Q: How can a small protein grip a site that offers mostly greasy side chains, spread over helices and loops, with few charges to pair with? The target is an ester cyclase from an unclassified Paenibacillus, and the design is a 77-residue minibinder.

Target sequence: MQKEPMIGPSGYLSIIHMMRSGFSDIQWTVKELVAEGDLIAAHFVMKGTQDGEFLGFPPTSKKIEVKAMNFYRISNGQIIEEYGQPDMLGLLQQIGAIPKA

Starting binder: NNELVSDKEKLQIENILKPAIKKLKVSEKTKKKLFKALKKAKTKKEFEKVIEAIEKSSKKPSIPFAILISVVRQLLQ

A model of the two together, with the target as the first chain:
Amino acid sequence: MQKEPMIGPSGYLSIIHMMRSGFSDIQWTVKELVAEGDLIAAHFVMKGTQDGEFLGFPPTSKKIEVKAMNFYRISNGQIIEEYGQPDMLGLLQQIGAIPKA
Amino acid sequence: NNELVSDKEKLQIENILKPAIKKLKVSEKTKKKLFKALKKAKTKKEFEKVIEAIEKSSKKPSIPFAILISVVRQLLQ
Repeated sequence: MQKEPMIGPSGYLSIIHMMRSGFSDIQWTVKELVAEGDLIAAHFVMKGTQDGEFLGFPPTSKKIEVKAMNFYRISNGQIIEEYGQPDMLGLLQQIGAIPKA
Repeated sequence: NNELVSDKEKLQIENILKPAIKKLKVSEKTKKKLFKALKKAKTKKEFEKVIEAIEKSSKKPSIPFAILISVVRQLLQ
């Protein structure tokens, strides 16, 4: 049995919590991962169905597929640097909260 | 920054900013001033000034609010 206290940056946990609260079926699929030493670069896709409120917008039951590219630095089992963000503009367009271009 | 924002972009921005203004913990007079500024804005510079006024009215912006503001700024680029 393996136990490890997980400590991550508050921004990282907040985004995960927000995504799960609006999209209870949300899944992250890693498309590409590069690691060297304490650095990780990840390209992933998030898929889900909006079954809850997200960013103040009511649930729409619409499906999303959005990409993210993040850079992480790990130290002592913790993410100490995080750069990047999901495509939130694309997400809002996909749920119809704003019109597509 | 004098570039006009298209009608489509303005609608996108309004769909984000109108609910954000409604949720501000400020007087109704301040909300009316912000709504009027948003309605009158036509250029990217004018919309950025509306964003700045909203940010100044928010004492401790939440993470969801900051994300929505970043999306609006992305639309203005």

A: It has to match the site's shape while giving any buried polar groups a partner. Every structure and binding outcome here is a computed prediction, not a measurement. Each trial mutates the reference, meaning the best binder design so far, and is compared with it.

Q: The first trial changes proline 64 to methionine, glutamine 74 to valine and leucine 75 to valine. What happens?

A: All three sit in helix 4, with unknown contacts because the starting design has no reliable placement on the target. The variant is expected to be a weaker binder and is dropped. Its placement is also uncertain, so contacts offer no explanation.

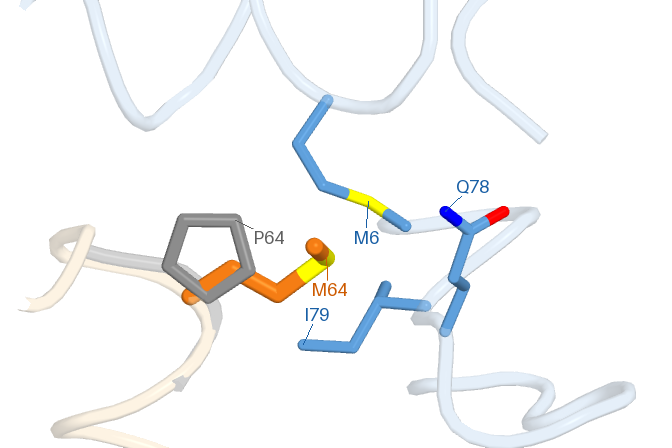
Proline 64 to methionine, with the old binder overlaid on the new pose, showing the old side chain in gray, the new in orange and target Met6, Gln78 and Ile79 in blue. Each close-up shows one of several predicted models, with close polar atoms joined by dashes; only those that persist from model to model count as bonds in the text.

Q: What about leucine 68 to isoleucine?

A: This helix 4 leucine likewise has no dependable contacts yet. A weaker binder is expected, so the starting design stays. The side chain's branch moves nearer the backbone, but without a trustworthy pose the cause remains open.

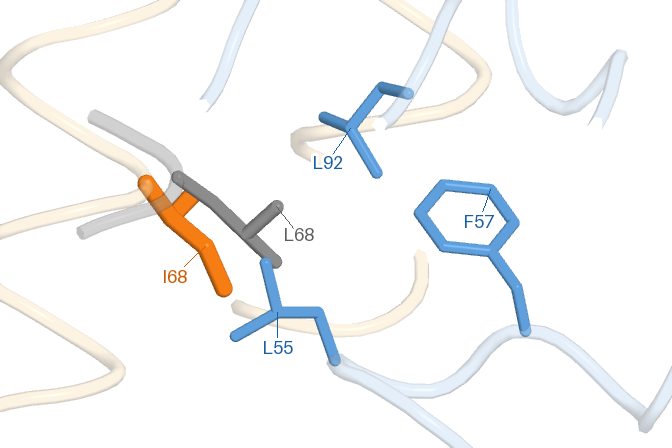
Leucine 68 to isoleucine, with target Leu55, Phe57 and Leu92.

Q: And asparagine 15 to glutamine?

A: Asn15 lies in the binder's helix 1, its partners unknown. This variant is expected to be a stronger binder and becomes the reference. The complex now has a credible arrangement, with Gln15 against target Ile98. The extra methylene may let the side chain reach that loop.

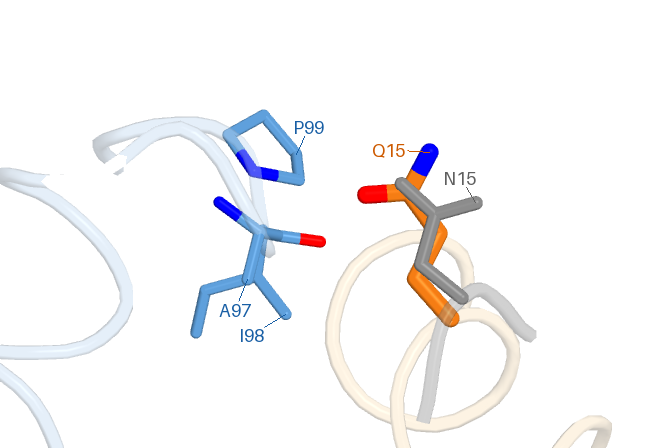
Asparagine 15 to glutamine, with target Ala97, Ile98 and Pro99.

Q: How does glutamine 74 to asparagine fare?

A: The glutamine, in helix 4, rests against target Leu89. The mutant is expected to be a much weaker binder and is discarded. It has no reliable placement, perhaps because the shorter side chain cannot cover that leucine.

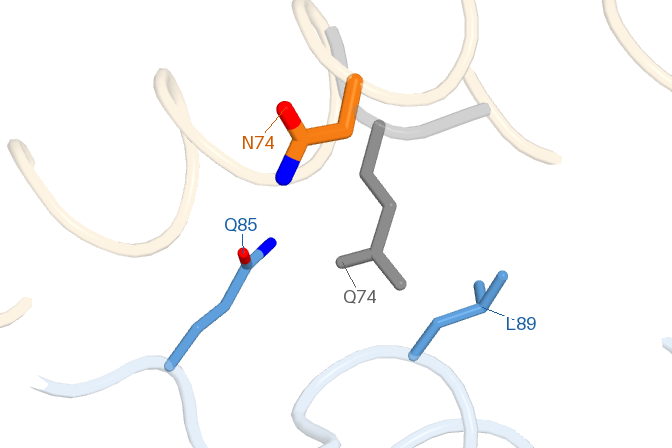
Glutamine 74 to asparagine, with target Gln85 and Leu89.

Q: What comes of leucine 11 to isoleucine?

A: This helix 1 leucine lies against target Pro99. Predicted binding is about the same, and the reference keeps leucine. Isoleucine meets the same proline, suggesting that either shape serves, although binder Ile67 loses contact with target Ile15.

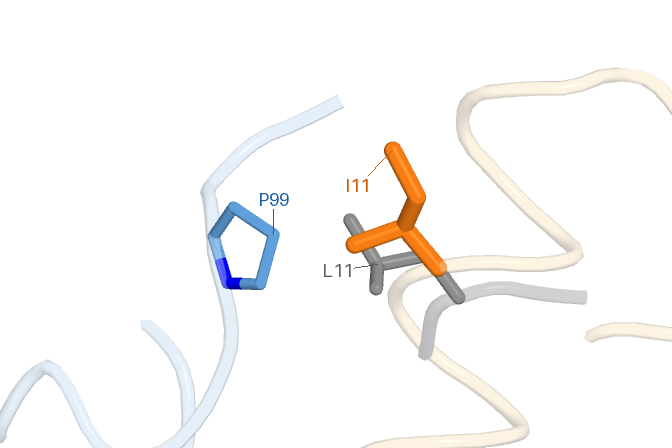
Leucine 11 to isoleucine, beside target Pro99.

Q: And phenylalanine 65 to leucine?

A: The phenylalanine is in helix 4 and makes no lasting contact with the target. With leucine, the design is expected to be a stronger binder, and the mutation is kept. Leucine finds no steady partner on the target either, so contacts do not explain the gain.

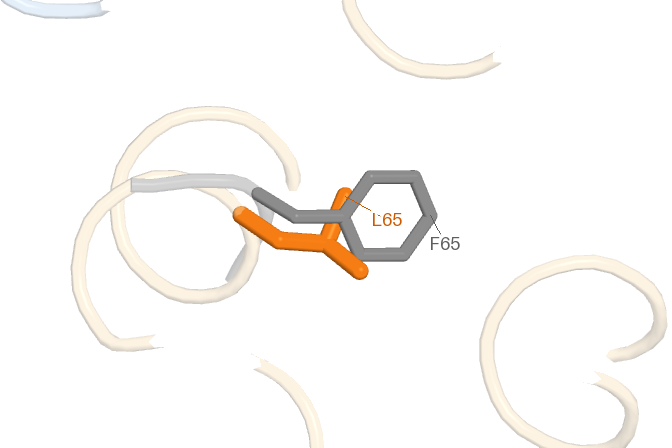
Phenylalanine 65 to leucine, with no target residue near enough to draw.

Q: What does alanine 66 to lysine do next door?

A: This alanine also lacks a consistent target contact. A stronger binder is expected, and Lys66 joins the reference. It forms no steady contact of its own. Lysine may suit an exposed helix surface, but that is conjecture.

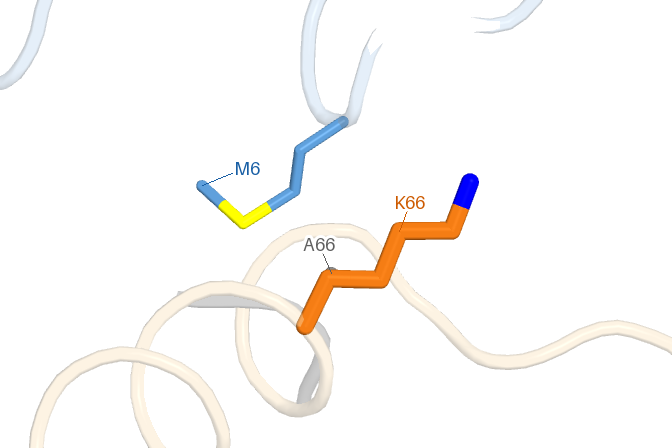
Alanine 66 to lysine, with target Met6.

Q: How about isoleucine 63 to proline?

A: The isoleucine, early in helix 4, only grazes target Gly11, Ser14, Ile15 and Met18. Expected binding is essentially unchanged, so isoleucine stays. Proline brushes just Ser14 and Met18 of the target. There is probably little packing to lose, and helices often tolerate proline near their start.

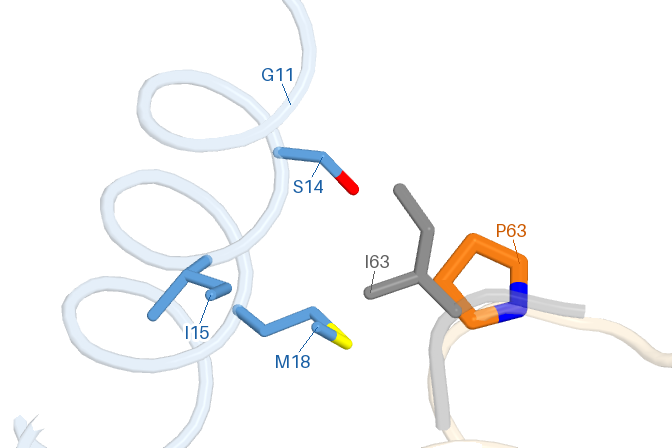
Isoleucine 63 to proline, with target Gly11, Ser14, Ile15 and Met18.

Q: What follows from combining phenylalanine 35 to leucine, isoleucine 51 to valine and isoleucine 63 to leucine?

A: The first two, in helices 2 and 3, have no steady target partners, while the third skims the patch just described. Together they are expected to give a stronger binder, and all are carried forward. Binder Leu63 settles against target Ser14, Ile15 and Met18, and binder Gln12 gains contact with target Ile98. Closer packing is a plausible cause, though the other two mutations, still off the interface, could contribute.

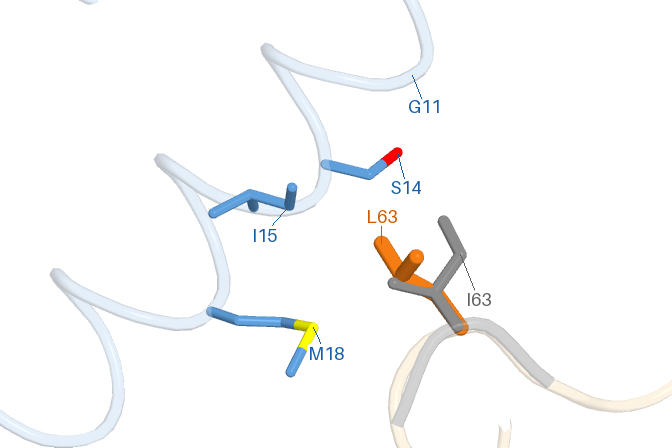
Isoleucine 63 to leucine, with target Gly11, Ser14, Ile15 and Met18.

Q: And leucine 68 to lysine?

A: In the reference, this leucine leans on target Leu55. The lysine version is expected to be a far weaker binder and is rejected. No dependable pose remains, probably because burying a charge against a hydrophobic surface is costly.

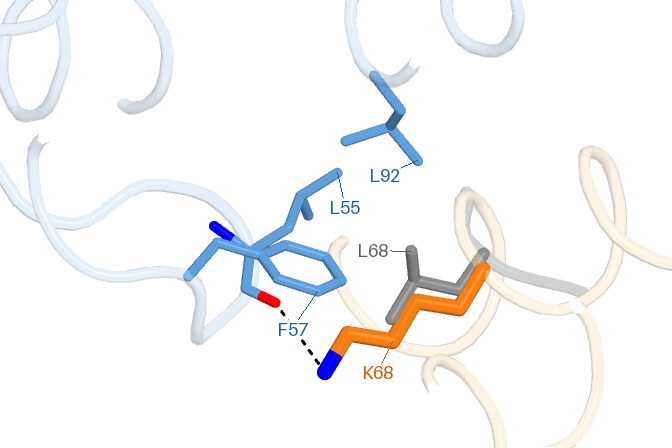
Leucine 68 to lysine, with target Leu55, Phe57 and Leu92.

Q: What happens with isoleucine 67 to threonine?

A: From helix 4, the isoleucine touches target Met18, Leu55 and Met88. A comparable binder is expected, and the reference is unchanged. Threonine keeps target Leu55 and Met88 but loses Met18. It branches as isoleucine does, which may preserve enough of the fit.

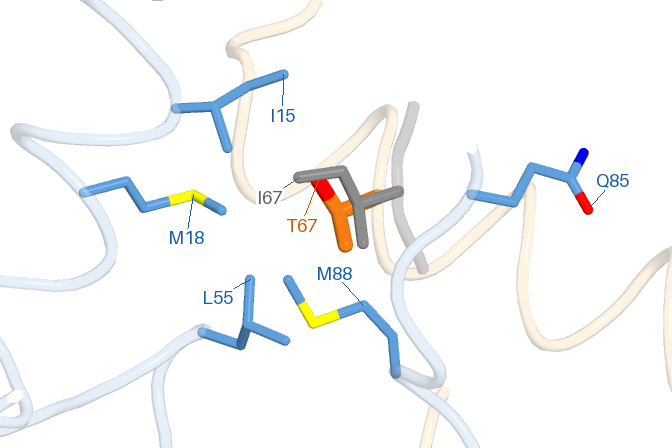
Isoleucine 67 to threonine, with target Ile15, Met18, Leu55, Gln85 and Met88.

Q: What about leucine 68 to phenylalanine?

A: The leucine's partner is still target Leu55. This design is expected to be a much weaker binder, so leucine remains. The ring reaches target Leu55 and Phe57, and binder Pro64 also meets that Leu55. However, binder Gln12 loses target Ile98, and binder Ile16 loses target Leu92. The added bulk may gain local contact at the cost of displacing helix 1.

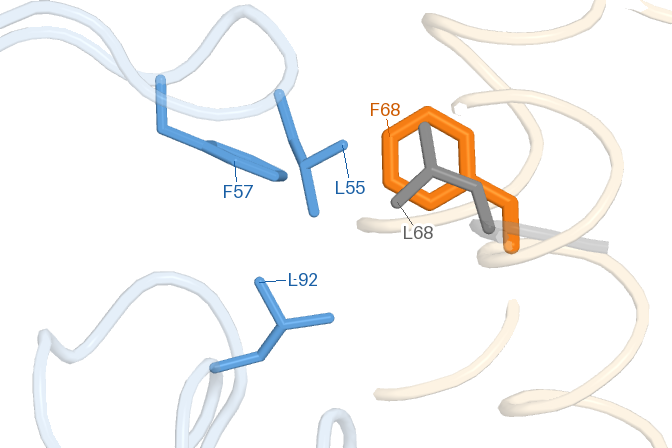
Leucine 68 to phenylalanine, with target Leu55, Phe57 and Leu92.

Q: How do lysine 8 to serine, leucine 63 to glutamine and valine 71 to phenylalanine fare together?

A: The lysine, in helix 1, touches target Ala101. In helix 4, the leucine covers target Ser14, Ile15 and Met18, and the valine sits among target Met88, Leu89 and Leu92. A far weaker binder is expected, and none is kept. The placement becomes uncertain. A ring may overfill the valine's space, but no mutation can be singled out.

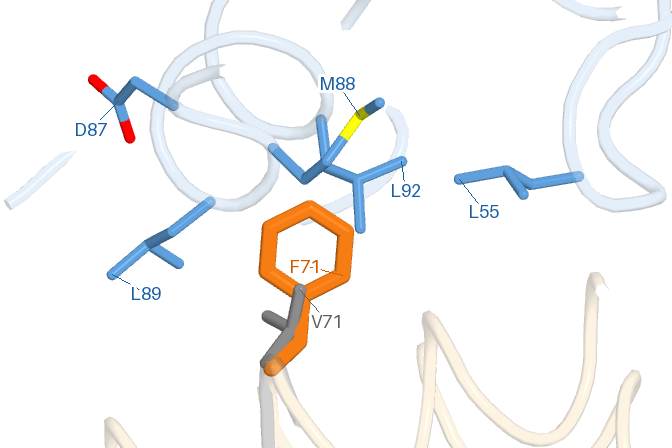
Valine 71 to phenylalanine, overlaid on the earlier design's pose, with target Met88, Leu89 and Leu92.

Q: And glutamine 15 to phenylalanine?

A: In the current reference, the glutamine lightly brushes target Phe57, Ala97, Ile98 and Pro99. The variant is expected to be a weaker binder and is set aside. The ring presses on target Ile98 and Pro99, and binder Leu63 reaches target Ile7, but binder Gln12 loses target Ile98. The ring may crowd its neighbor off the loop.

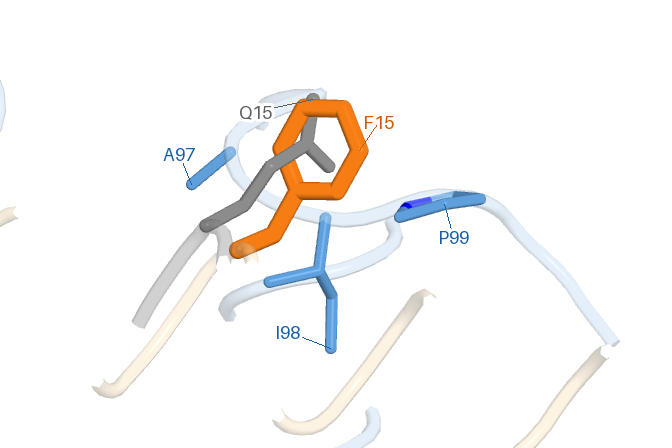
Glutamine 15 to phenylalanine, with target Ala97, Ile98 and Pro99.

Q: What of lysine 23 to isoleucine with leucine 75 to proline?

A: The helix 1 lysine forms a salt bridge with target Glu53, and the helix 4 leucine contacts target Leu89. The pair is expected to make a much weaker binder and is dropped. No convincing pose emerges. Isoleucine cannot pair with a charge, and proline this far along a helix tends to disrupt it, so either could be responsible.

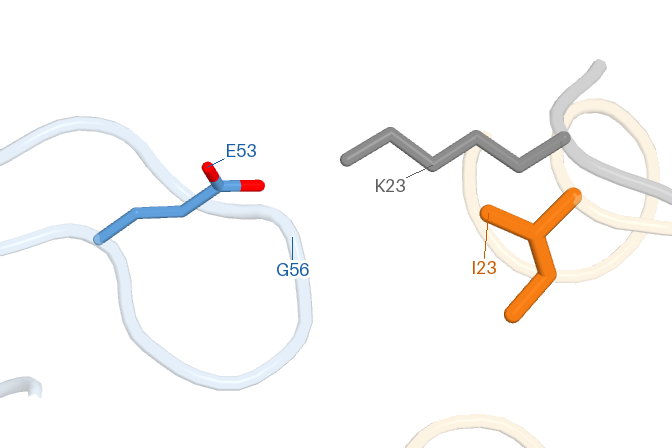
Lysine 23 to isoleucine, overlaid on the earlier design's pose, with target Glu53 and Gly56.

Q: How does isoleucine 16 to leucine turn out?

A: This helix 1 residue spans target Leu92 and Ile98. A far weaker binder is expected, so isoleucine stays. Leucine keeps target Ile98 but trades Leu92 for Phe57. Since the side chains are the same size, the position of the branch probably matters here.

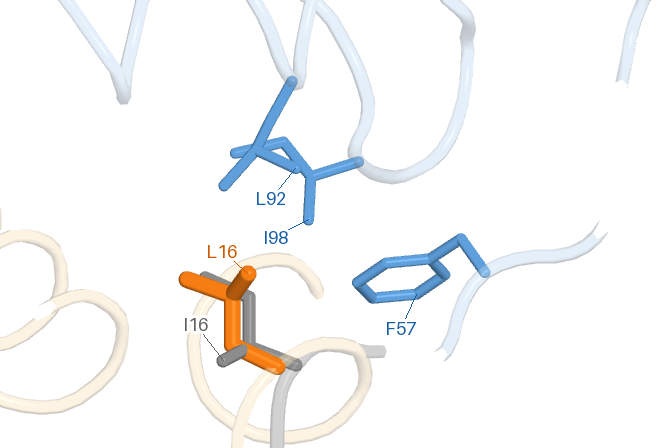
Isoleucine 16 to leucine, with target Phe57, Leu92 and Ile98.

Q: And lysine 8 to phenylalanine with glutamine 15 to aspartate?

A: The lysine meets target Ala101, while the glutamine skims target Phe57 and Ala97 through Pro99. The result is expected to be a much weaker binder, and neither mutation is retained. It cannot be placed reliably. A negative charge beside that nonpolar loop may be costly, although the ring's effect cannot be separated.

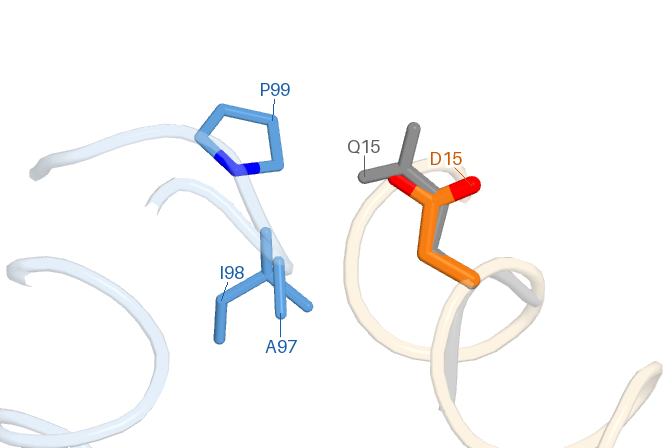
Glutamine 15 to aspartate, overlaid on the earlier design's pose, with target Ala97, Ile98 and Pro99.

Q: What about lysine 23 to arginine, leucine 63 to lysine and isoleucine 67 to leucine?

A: On the target, the lysine pairs with Glu53, the leucine covers Ser14, Ile15 and Met18, and the isoleucine meets Met18, Leu55 and Met88. This combination is expected to be a weaker binder, leaving the reference intact. Arginine keeps the salt bridge and lies against target Gly56. Binder Lys63 retains only target Met18, while binder Leu67 exchanges target Met88 for Ile15. Poorer packing along helix 4 may be the cause, though no mutation is isolated.

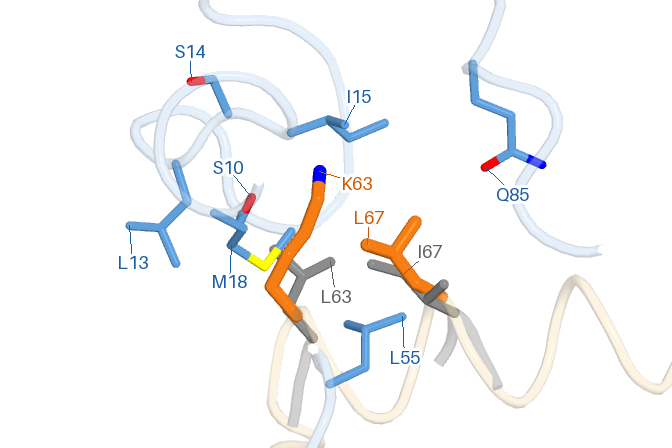
Isoleucine 67 to leucine and leucine 63 to lysine, with target Ser14, Ile15, Met18 and Leu55.

Q: And lysine 8 to valine with leucine 75 to isoleucine?

A: The old residues touch target Ala101 and Leu89, respectively. This design is expected to be a stronger binder and becomes the reference. The partners stay the same, so contacts alone do not explain the gain. Either new side chain may fit more snugly.

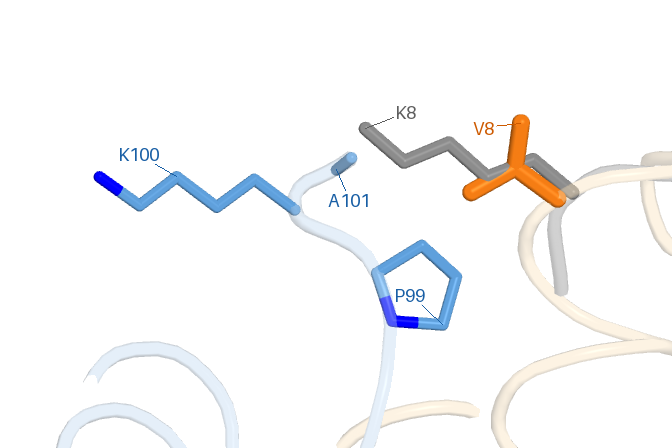
Lysine 8 to valine, with target Pro99, Lys100 and Ala101.

Q: Which design is best overall?

A: That last one, which has a confidently modelled interface and is expected to be a far stronger binder than the start. It carries the new residues Val8, Gln15, Leu35, Val51, Leu63, Leu65, Lys66 and Ile75.

Final binder: NNELVSDVEKLQIEQILKPAIKKLKVSEKTKKKLLKALKKAKTKKEFEKVVEAIEKSSKKPSLPLKILISVVRQILQ

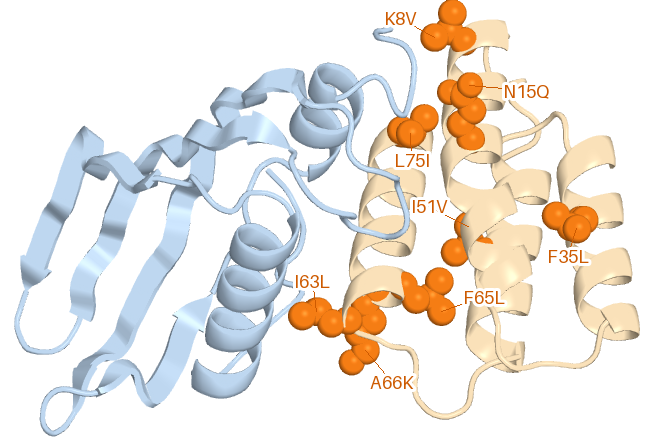
The whole final complex, with the target pale blue, the binder pale orange and side chains that differ from the start as orange spheres.

Q: So what does this target want from a binder?

A: The predictions favor closely fitted, medium-sized side chains on two helices. On binder helix 1, Val8 and Leu11 cover target Ala101 and Pro99, Gln12 and Gln15 lie against target Ile98, and Ile16 spans target Leu92 and Ile98. Polar contacts accompany this packing: binder Gln12 hydrogen-bonds to the backbone of target Pro99, and binder Lys23 pairs with target Glu53 and the Gly56 backbone.

On binder helix 4, Leu63, Pro64, Ile67 and Leu68 cover the patch around target Met18 and Leu55. Binder Val71, Gln74 and Ile75 gather around target Leu89, while binder Ser70 hydrogen-bonds to target Gln85.

At the interface, single mutations most clearly favor glutamine at binder positions 15 and 74, isoleucine at 16 and leucine at 68, whereas 11, 63 and 67 tolerate some change. The predictions argue against shortening those glutamines, placing rings at 15 or 68, putting lysine at 68, or treating leucine and isoleucine as interchangeable. Aspartate at 15, long polar side chains at 63, a ring at 71, proline at 75 and loss of the charge at 23 are also suspect, though only from combined mutations.